Substitutions in a nanobody designed against a PaaI family thioesterase

The target was a PaaI family thioesterase from an unclassified Salinisphaera, possibly one domain of the protein.

Target sequence: MSEVSPADIERMIADNVDLAEGFRFEVLDLADGARVKLHYNDRMLRLGGTISGPVLMMLVDTAMYAAVIAHAEHGQYGVTSHLNIEFLRRPPPAALIAKARLLRVGRRQVTGTVVIHSEGESRPVLHATGGYALFPPVRGA

Starting nanobody, numbered sequentially like the target: EVQLVESGGGLVQAGESLRLSCAASGSIPGFFVMGWYRQPPGKQREGVAAIWRFGAELYAESVKGRFAISKANAKNTVYLQMNSLRPEDTAVYYCKVVIALRPYWGQGTQVTVSS

Predicted starting complex, target first:
């Protein structure tokens, strides 16, 4: 149904954050939203050896964005409008899998959830509920 | 449309510091990531540092520990604090802002570090 593939979105992300040895995102699939893997590297850690909150929130943002681009008309013009985050467990130094699910896709608003797991773990490290505001192009855009 | 205004470049001695600023103008519903790139003389442009909306930071290995990226969201401005400058940091420094996966580039500011 969508003409946008996981590889397309993965490329869009990589093209815009091209620092050598940077954060590496892999778009695993776009079913019912998006599943996005953030590959591990040591730059994700805070003092104490767990993955930092800002990195987790970056992944939430990235996963929601991937889902919105794939499933919402004009999603490429959207931005996060709000986010409610529960930090459930301290993530060890491992890759992270975010699953974004869209609960409602409207013309001006998308509502969804994101759950993050450490790769291979059944218990989540983060749950988020949020919205994405859409700004469809106006005449002459 | 987004316009970027860079400032803070110049000529300094090795070991000194500079602070670059990049202010984004126009209506910005929100950025995804902002960053700094540099092009040394006769070389290709390379990434220096980036900061994501929620504060995650990334640095090139050659500048880690010496440079610090930061942002002032209320001013739509990203900064690069460059400490312990070395002659090899000499380059044109470019600001880049990504909004809705669309990149916007500044015109660049020259940083020259003499020994």
């Amino acid at each position: 149904m969508s003409e946008v593939s996981p590889a397309d979105i993965e490329r869009m992300i990589a093209d815009n954050v091209d620092l050598a040895e940077g954060f590496r995102f892999e778009v695993l699939d776009l079913a019912d939203g998006a599943r996005v893997k953030l590959h591990y590297n040591d730059r994700m850690l805070r003092l104490g050896g767990t993955i930092s909150g800002p990195v987790l929130m970056m992944l939430v943002d990235t996963a929601m964005y991937a889902a919105v681009i794939a499933h919402a008309e004009h999603g490429q013009y959207g931005v996060t409008s709000h986010l409610n985050i529960e930090f459930l467990r301290r993530p060890p130094p491992a890759a992270l899998i975010a699953k974004a699910r869209l609960l409602r896709v409207g013309r001006r608003q998308v509502t969804g959830t994101v759950v993050i797991h450490s790769e291979g773990e059944s218990r989540p490290v983060l749950h988020a509920t949020g919205g994405y505001a859409l700004f469809p192009p106006v005449r002459g855009a | 449309e987004v316009q970027l205004v860079e400032s803070g470049g110049g000529l300094v001695q090795a070991g000194e510091s500079l602070r670059l600023s990049c202010a984004a103008s126009g209506s910005i519903p929100g950025f995804f990531v902002m960053g700094w790139y540099r092009q040394p003389p006769g070389k290709q442009r390379e990434g220096v540092a980036a900061i994501w909306r929620f504060g995650a930071e990334l640095y090139a290995e050659s500048v880690k520990g010496r440079f610090a990226i930061s942002k002032a969201n209320a001013k739509n401005t990203v900064y690069l604090q460059m400490n312990s400058l070395r002659p090899e940091d000499t380059a044109v420094y470019y600001c880049k802002v990504v909004i809705a996966l669309r990149p916007y580039w500044g015109q660049g500011t020259q940083v020259t570090v003499s020994s």

All structures and binding effects described here came from computation, not measurement.

1. P29A replaced a CDR1 proline that rested against target V79. Predicted affinity turned out lower than that of the starting design, which remained the running best. Alanine hardly reached V79, the pose shifted, and binder R53 traded its salt bridge with target D61 for a backbone hydrogen bond. The proline ring may have both supplied contact and steadied the loop.

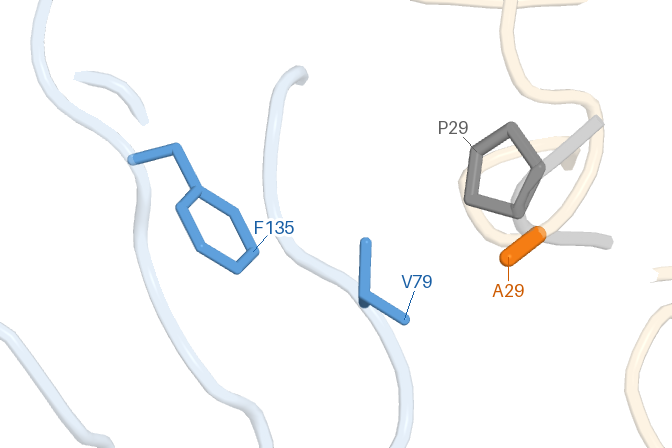
P29A near target V79 and F135, with the old side chain gray, the new one orange and target residues blue. In every panel, a dashed line is a polar contact in that particular model; the text follows the consensus of the predictions, so the two can differ.

2. L58F changed a CDR2 leucine lying against target L19, G22, F23 and R43. The predicted outcome was a loss of affinity. Phenylalanine touched only F23 and M58 of the target, and binder W52 lost its contact with F23. The flat ring probably fitted this hollow less well than a branched side chain.

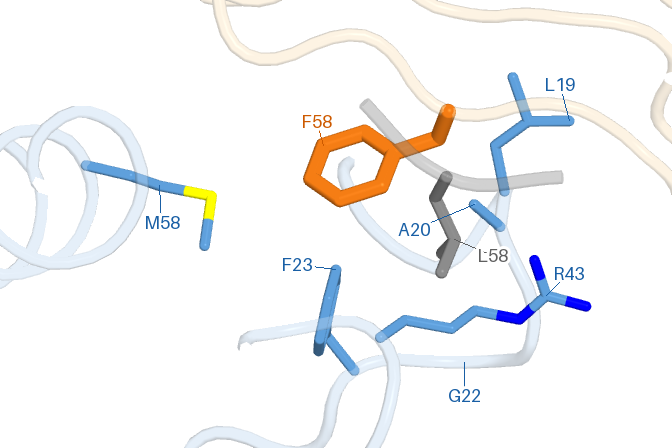
L58F among target L19, G22, F23, R43 and M58.

3. V98I enlarged a CDR3 valine that packed against target N16. The variant was computed to be about equivalent to the running best and was not kept. Isoleucine met the same asparagine, so its extra carbon apparently added little.

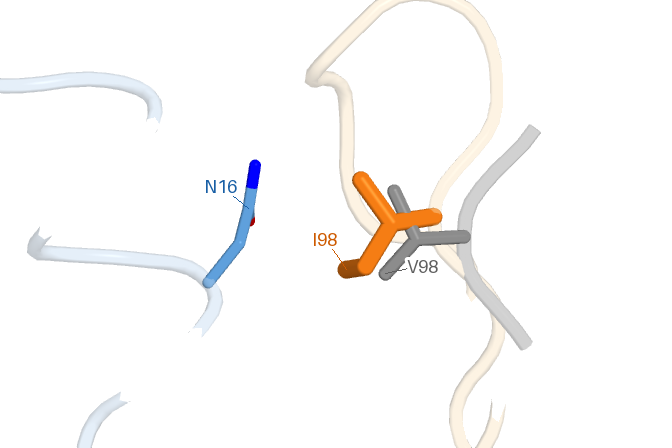
V98I beside target N16.

4. A50S added a hydroxyl to a CDR2 alanine that grazed target L19. The predicted consequence was weakened binding. Serine packed against L19, as did binder Y37, and binder E61 gained a salt bridge with target R43. These added contacts did not explain the loss, although burying a hydroxyl beside leucine may have been costly.

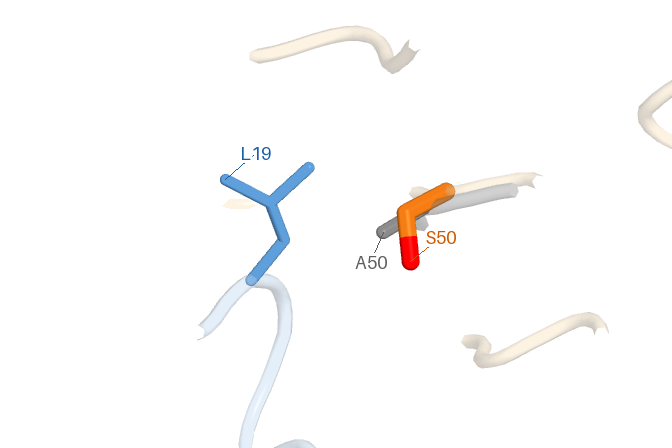
A50S beside target L19.

5. K96I replaced a CDR3 lysine that hydrogen-bonded to the backbone of target N16. Modelled binding was greatly diminished, and the complex could not be placed with confidence. N16 lies at the end of a helix, where exposed carbonyl oxygens can welcome a lysine amine. Isoleucine has no such donor, a plausible cause of the loss.

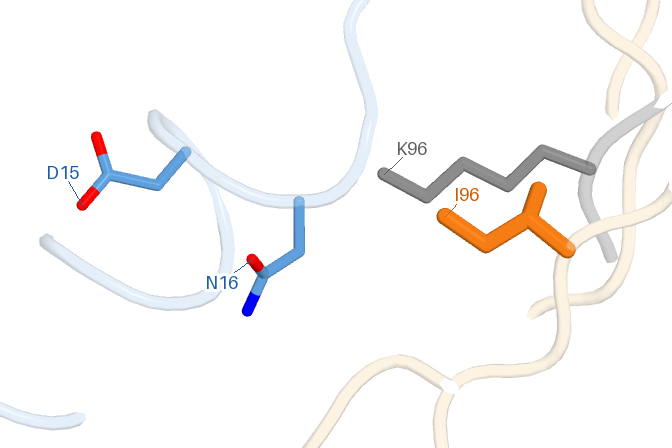
K96I near target D15 and N16.

6. R53L removed the CDR2 arginine that formed a salt bridge with target D61. Predicted affinity came out far lower. Leucine settled against target T80, while binder W52 lost target F23 and binder L58 lost target G22 and R43. The charge pair probably helped hold the whole loop in place, which a nonpolar contact could not do.

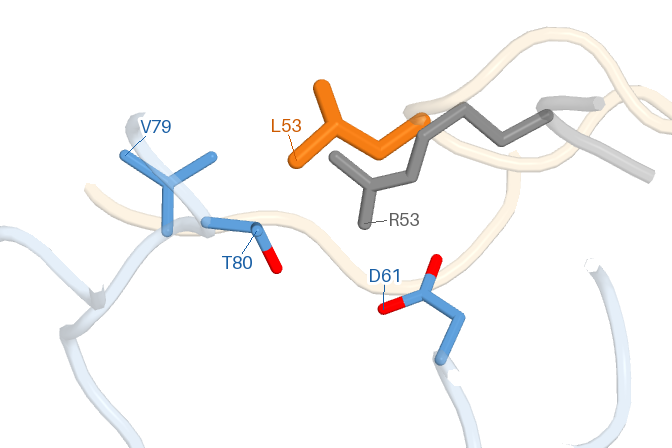
R53L near target D61, V79 and T80.

7. F32I/V98I combined changes in CDR1, where F32 touched target T62, and CDR3, where V98 touched target N16. The prediction was a large loss of affinity. I32 lay against target Y65 instead, while I98 stayed on N16. Since V98I alone had been neutral, F32I was the likelier cause, perhaps because isoleucine lacked the reach of an aromatic ring.

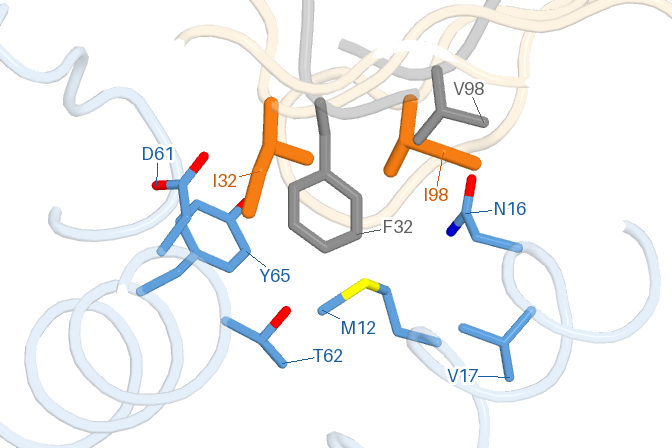
F32I/V98I with target M12, N16, V17, D61, T62 and Y65.

8. A100G removed the methyl group of a CDR3 alanine that touched target Y77. The variant was computed to bind better and became the running best. Glycine only brushed target Y65, Q76, G78 and V79. Binder R53 gained contact with target T80, although binder E61 came near the like charge of target E21. The contacts offered no clear explanation, but glycine's small size and backbone freedom may have let the loop settle more comfortably.

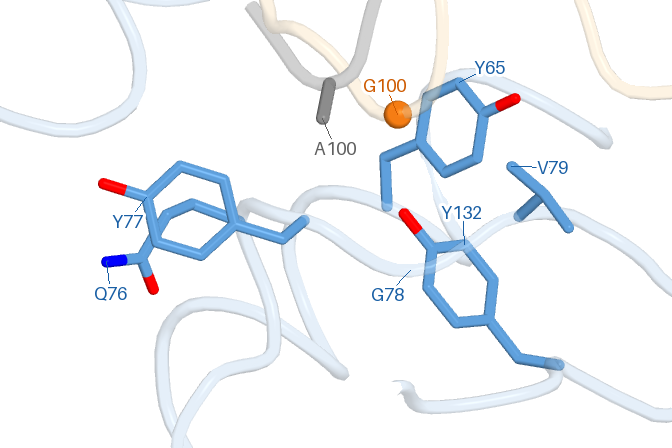
A100G near target Y65, Q76, Y77, G78 and V79.

9. F54Y/A56Y altered CDR2, where F54 packed against target M57, D61 and L83, and A56 against target P54. Weakened binding was the predicted result. Y54 hydrogen-bonded to target T80 but left M57, and Y56 spread over target F23, P54, V55 and M58. The pose shifted, and binder W52 lost F23. The added bulk may have displaced a well-seated loop, though neither substitution could be blamed individually.

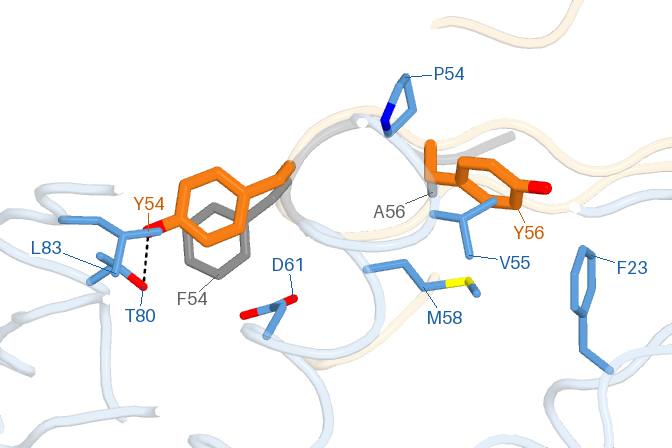
F54Y/A56Y with target F23, P54, V55, M58, D61, T80 and L83, the old binder laid onto the new pose.

10. L101V shortened a CDR3 leucine that lay against target Y65 and I69. Binding was enhanced in the model, and this variant, which also carried A100G, became the running best. Valine kept both contacts, packed against target Q76 and formed a backbone-to-backbone hydrogen bond with it. The shorter side chain probably allowed the main chains to approach each other.

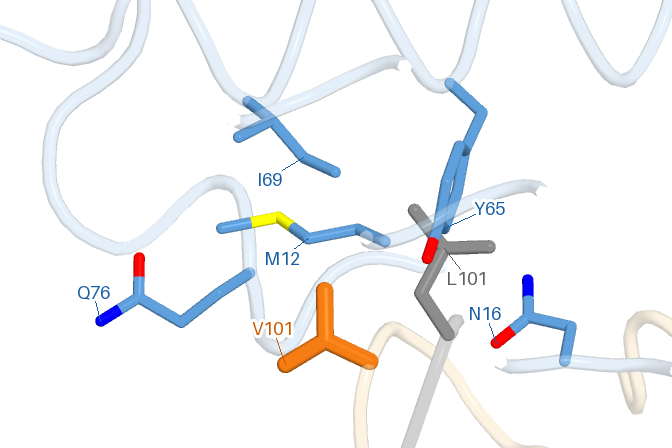
L101V among target M12, N16, Y65, I69 and Q76.

11. G30S added a side chain to a CDR1 glycine that skimmed target V79. Predicted affinity was essentially unchanged, so glycine was retained. Serine packed against V79, but this small contact seemed to contribute little.

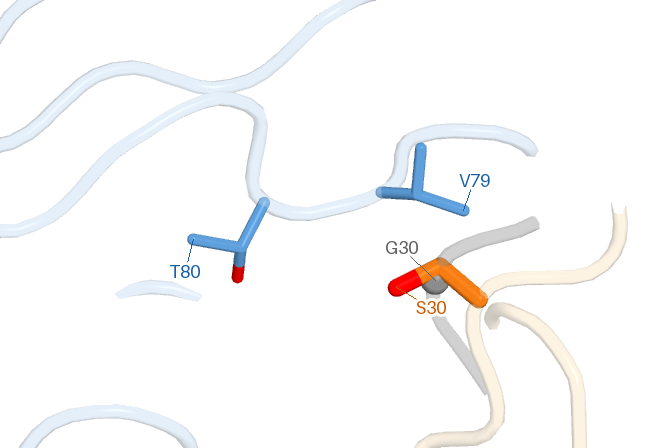
G30S near target V79 and T80.

12. W52Y replaced the CDR2 tryptophan that packed against target V17, F23 and M58. A large loss of affinity was predicted. Tyrosine touched the same residues and hydrogen-bonded to the V17 backbone, but binder V101 lost its backbone bond to target Q76, and binder F32 and A50 lost contacts with target Y65 and V17, respectively. The broader indole ring probably filled this hydrophobic patch better and supported the surrounding interface.

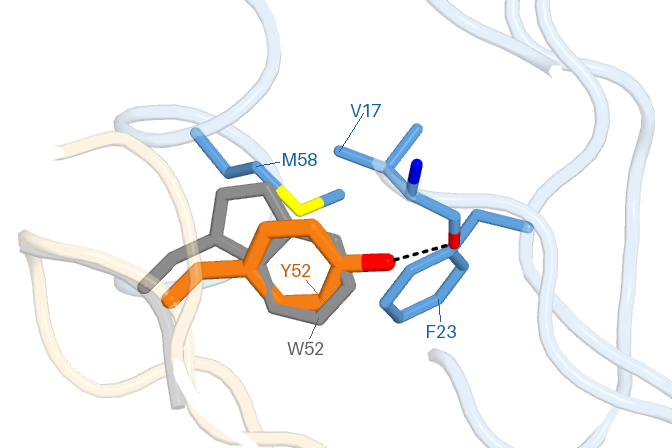
W52Y against target V17, F23 and M58.

13. F32Y/I99Q changed the CDR1 phenylalanine, by now touching target N16, D61, T62 and Y65, and a CDR3 isoleucine that grazed target V79. The variant was predicted to be better and became the running best, adding both substitutions to A100G/L101V. Y32 no longer packed against Y65 but kept the other contacts and hydrogen-bonded to T62, while Q99 only brushed target Q76. Binder G100 gained a backbone hydrogen bond to Y65, and binder R53 lost a hydrogen bond to target T80. A well-paired hydroxyl may have helped, as may a polar residue at the largely unengaged position 99, but their effects were not separated.

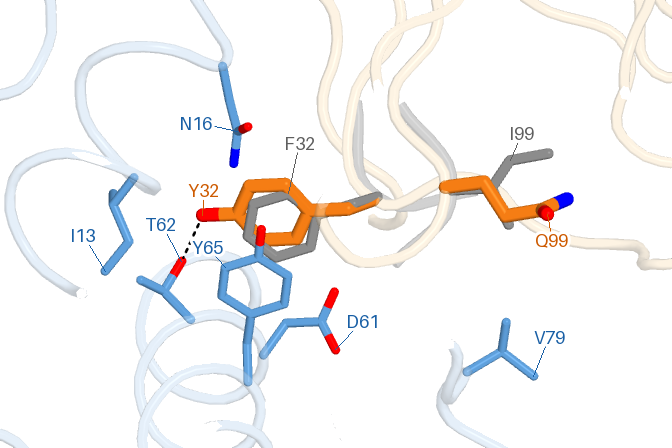
F32Y/I99Q with target I13, N16, D61, T62, Y65 and V79.

14. Y32N replaced the new tyrosine, which packed against target N16, D61 and T62 and hydrogen-bonded to T62. The computed consequence was weakened binding. Asparagine made only glancing contact with target N16 and Y65. Together with the F32I/V98I result, this suggested that the position needed a ring's reach and that polarity alone was insufficient.

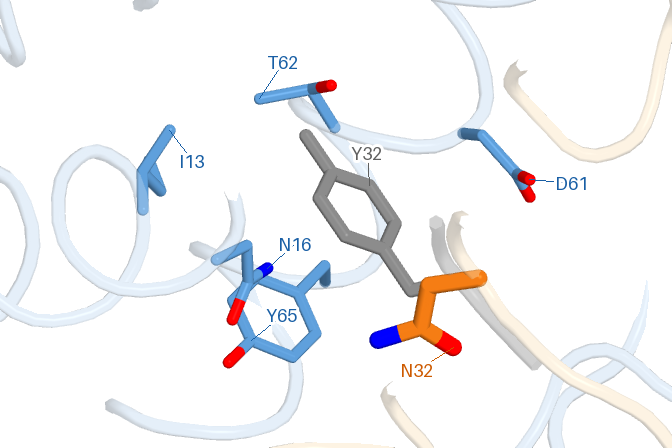
Y32N near target I13, N16, D61, T62 and Y65.

15. W52Y/F54S changed two CDR2 aromatics: W52, on target V17, F23 and M58, and F54, on target M57, D61 and L83. Predicted binding was sharply diminished. Y52 hydrogen-bonded to the V17 backbone but packed only against M58, and S54 exchanged its predecessor's packing for hydrogen bonds to D61. The polar contacts apparently could not replace the lost hydrophobic surface. W52Y had already been very costly alone, so the share due to F54S remained unknown.

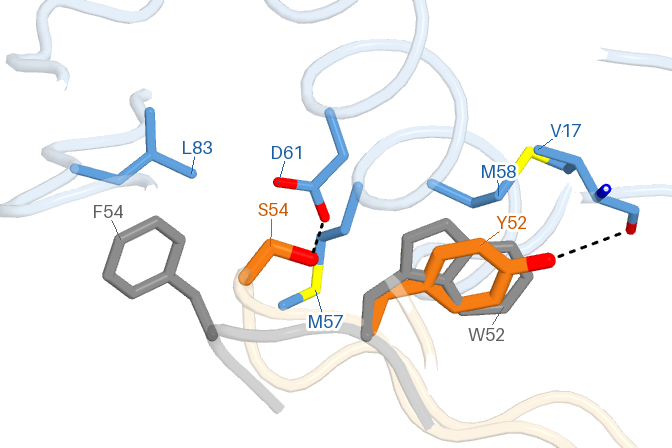
W52Y/F54S with target V17, M57, M58, D61 and L83, the old binder laid onto the new pose.

16. P29A was tried again on the running best, in which the CDR1 proline only grazed target V79. Predicted affinity turned out lower. Alanine had no persistent target contact, while binder V33 gained contact with target N16 and binder R53 a hydrogen bond to target T80. Because so little direct contact was lost, proline's value may have lain in shaping the loop.

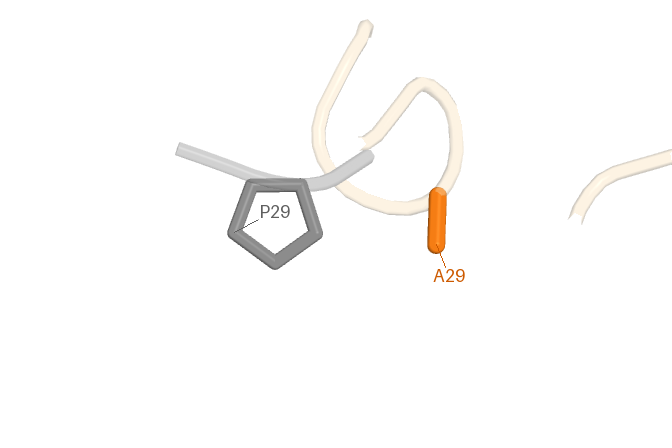
P29A, with the old binder laid onto the new pose and no target residue close enough to be drawn.

The best design overall was variant 13, carrying F32Y/I99Q/A100G/L101V. It was predicted to bind far better than the starting nanobody, with a confidently modelled interface.

Final sequence: EVQLVESGGGLVQAGESLRLSCAASGSIPGFYVMGWYRQPPGKQREGVAAIWRFGAELYAESVKGRFAISKANAKNTVYLQMNSLRPEDTAVYYCKVVQGVRPYWGQGTQVTVSS

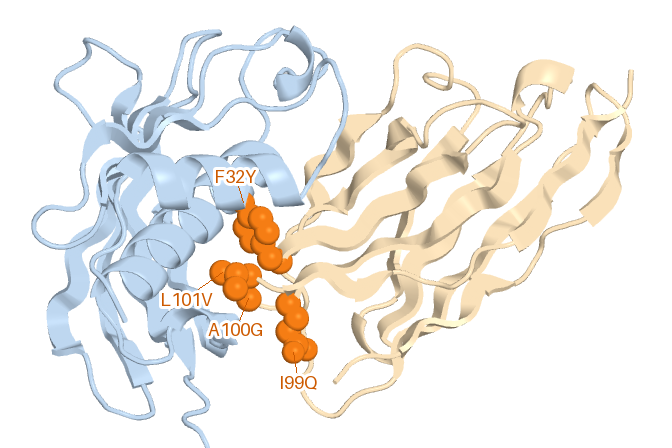
The whole final complex, with the target pale blue, the binder pale orange and side chains that differ from the start as orange spheres.

For this target, the predictions favored a hydrophobic CDR2 surface supported by specific polar contacts. Binder position 52 called for tryptophan over target V17, F23 and M58, and position 58 for leucine against target L19, G22, F23 and R43. Arginine at binder position 53 paired with target D61, and lysine at 96 bonded to the target backbone at D15 and N16. Binder F54, on target M57, D61 and L83, and the small A56 also appeared worth keeping, although they were changed only in combinations.

In CDR1, the predictions favored proline at 29 and an aromatic ring at 32, where the best design's tyrosine hydrogen-bonded to target T62. In CDR3, they favored glycine at 100 and valine at 101, which made backbone hydrogen bonds to target Y65 and Q76. Modest changes at binder positions 30 and 98 made little difference. The changes to avoid were nonpolar replacements for R53 or K96, smaller side chains at 32 or 52, a hydroxyl at 50, and added rings at 58 or, less certainly, 56. Extra contacts or hydrogen bonds did not by themselves improve predicted binding, particularly when existing packing was disturbed.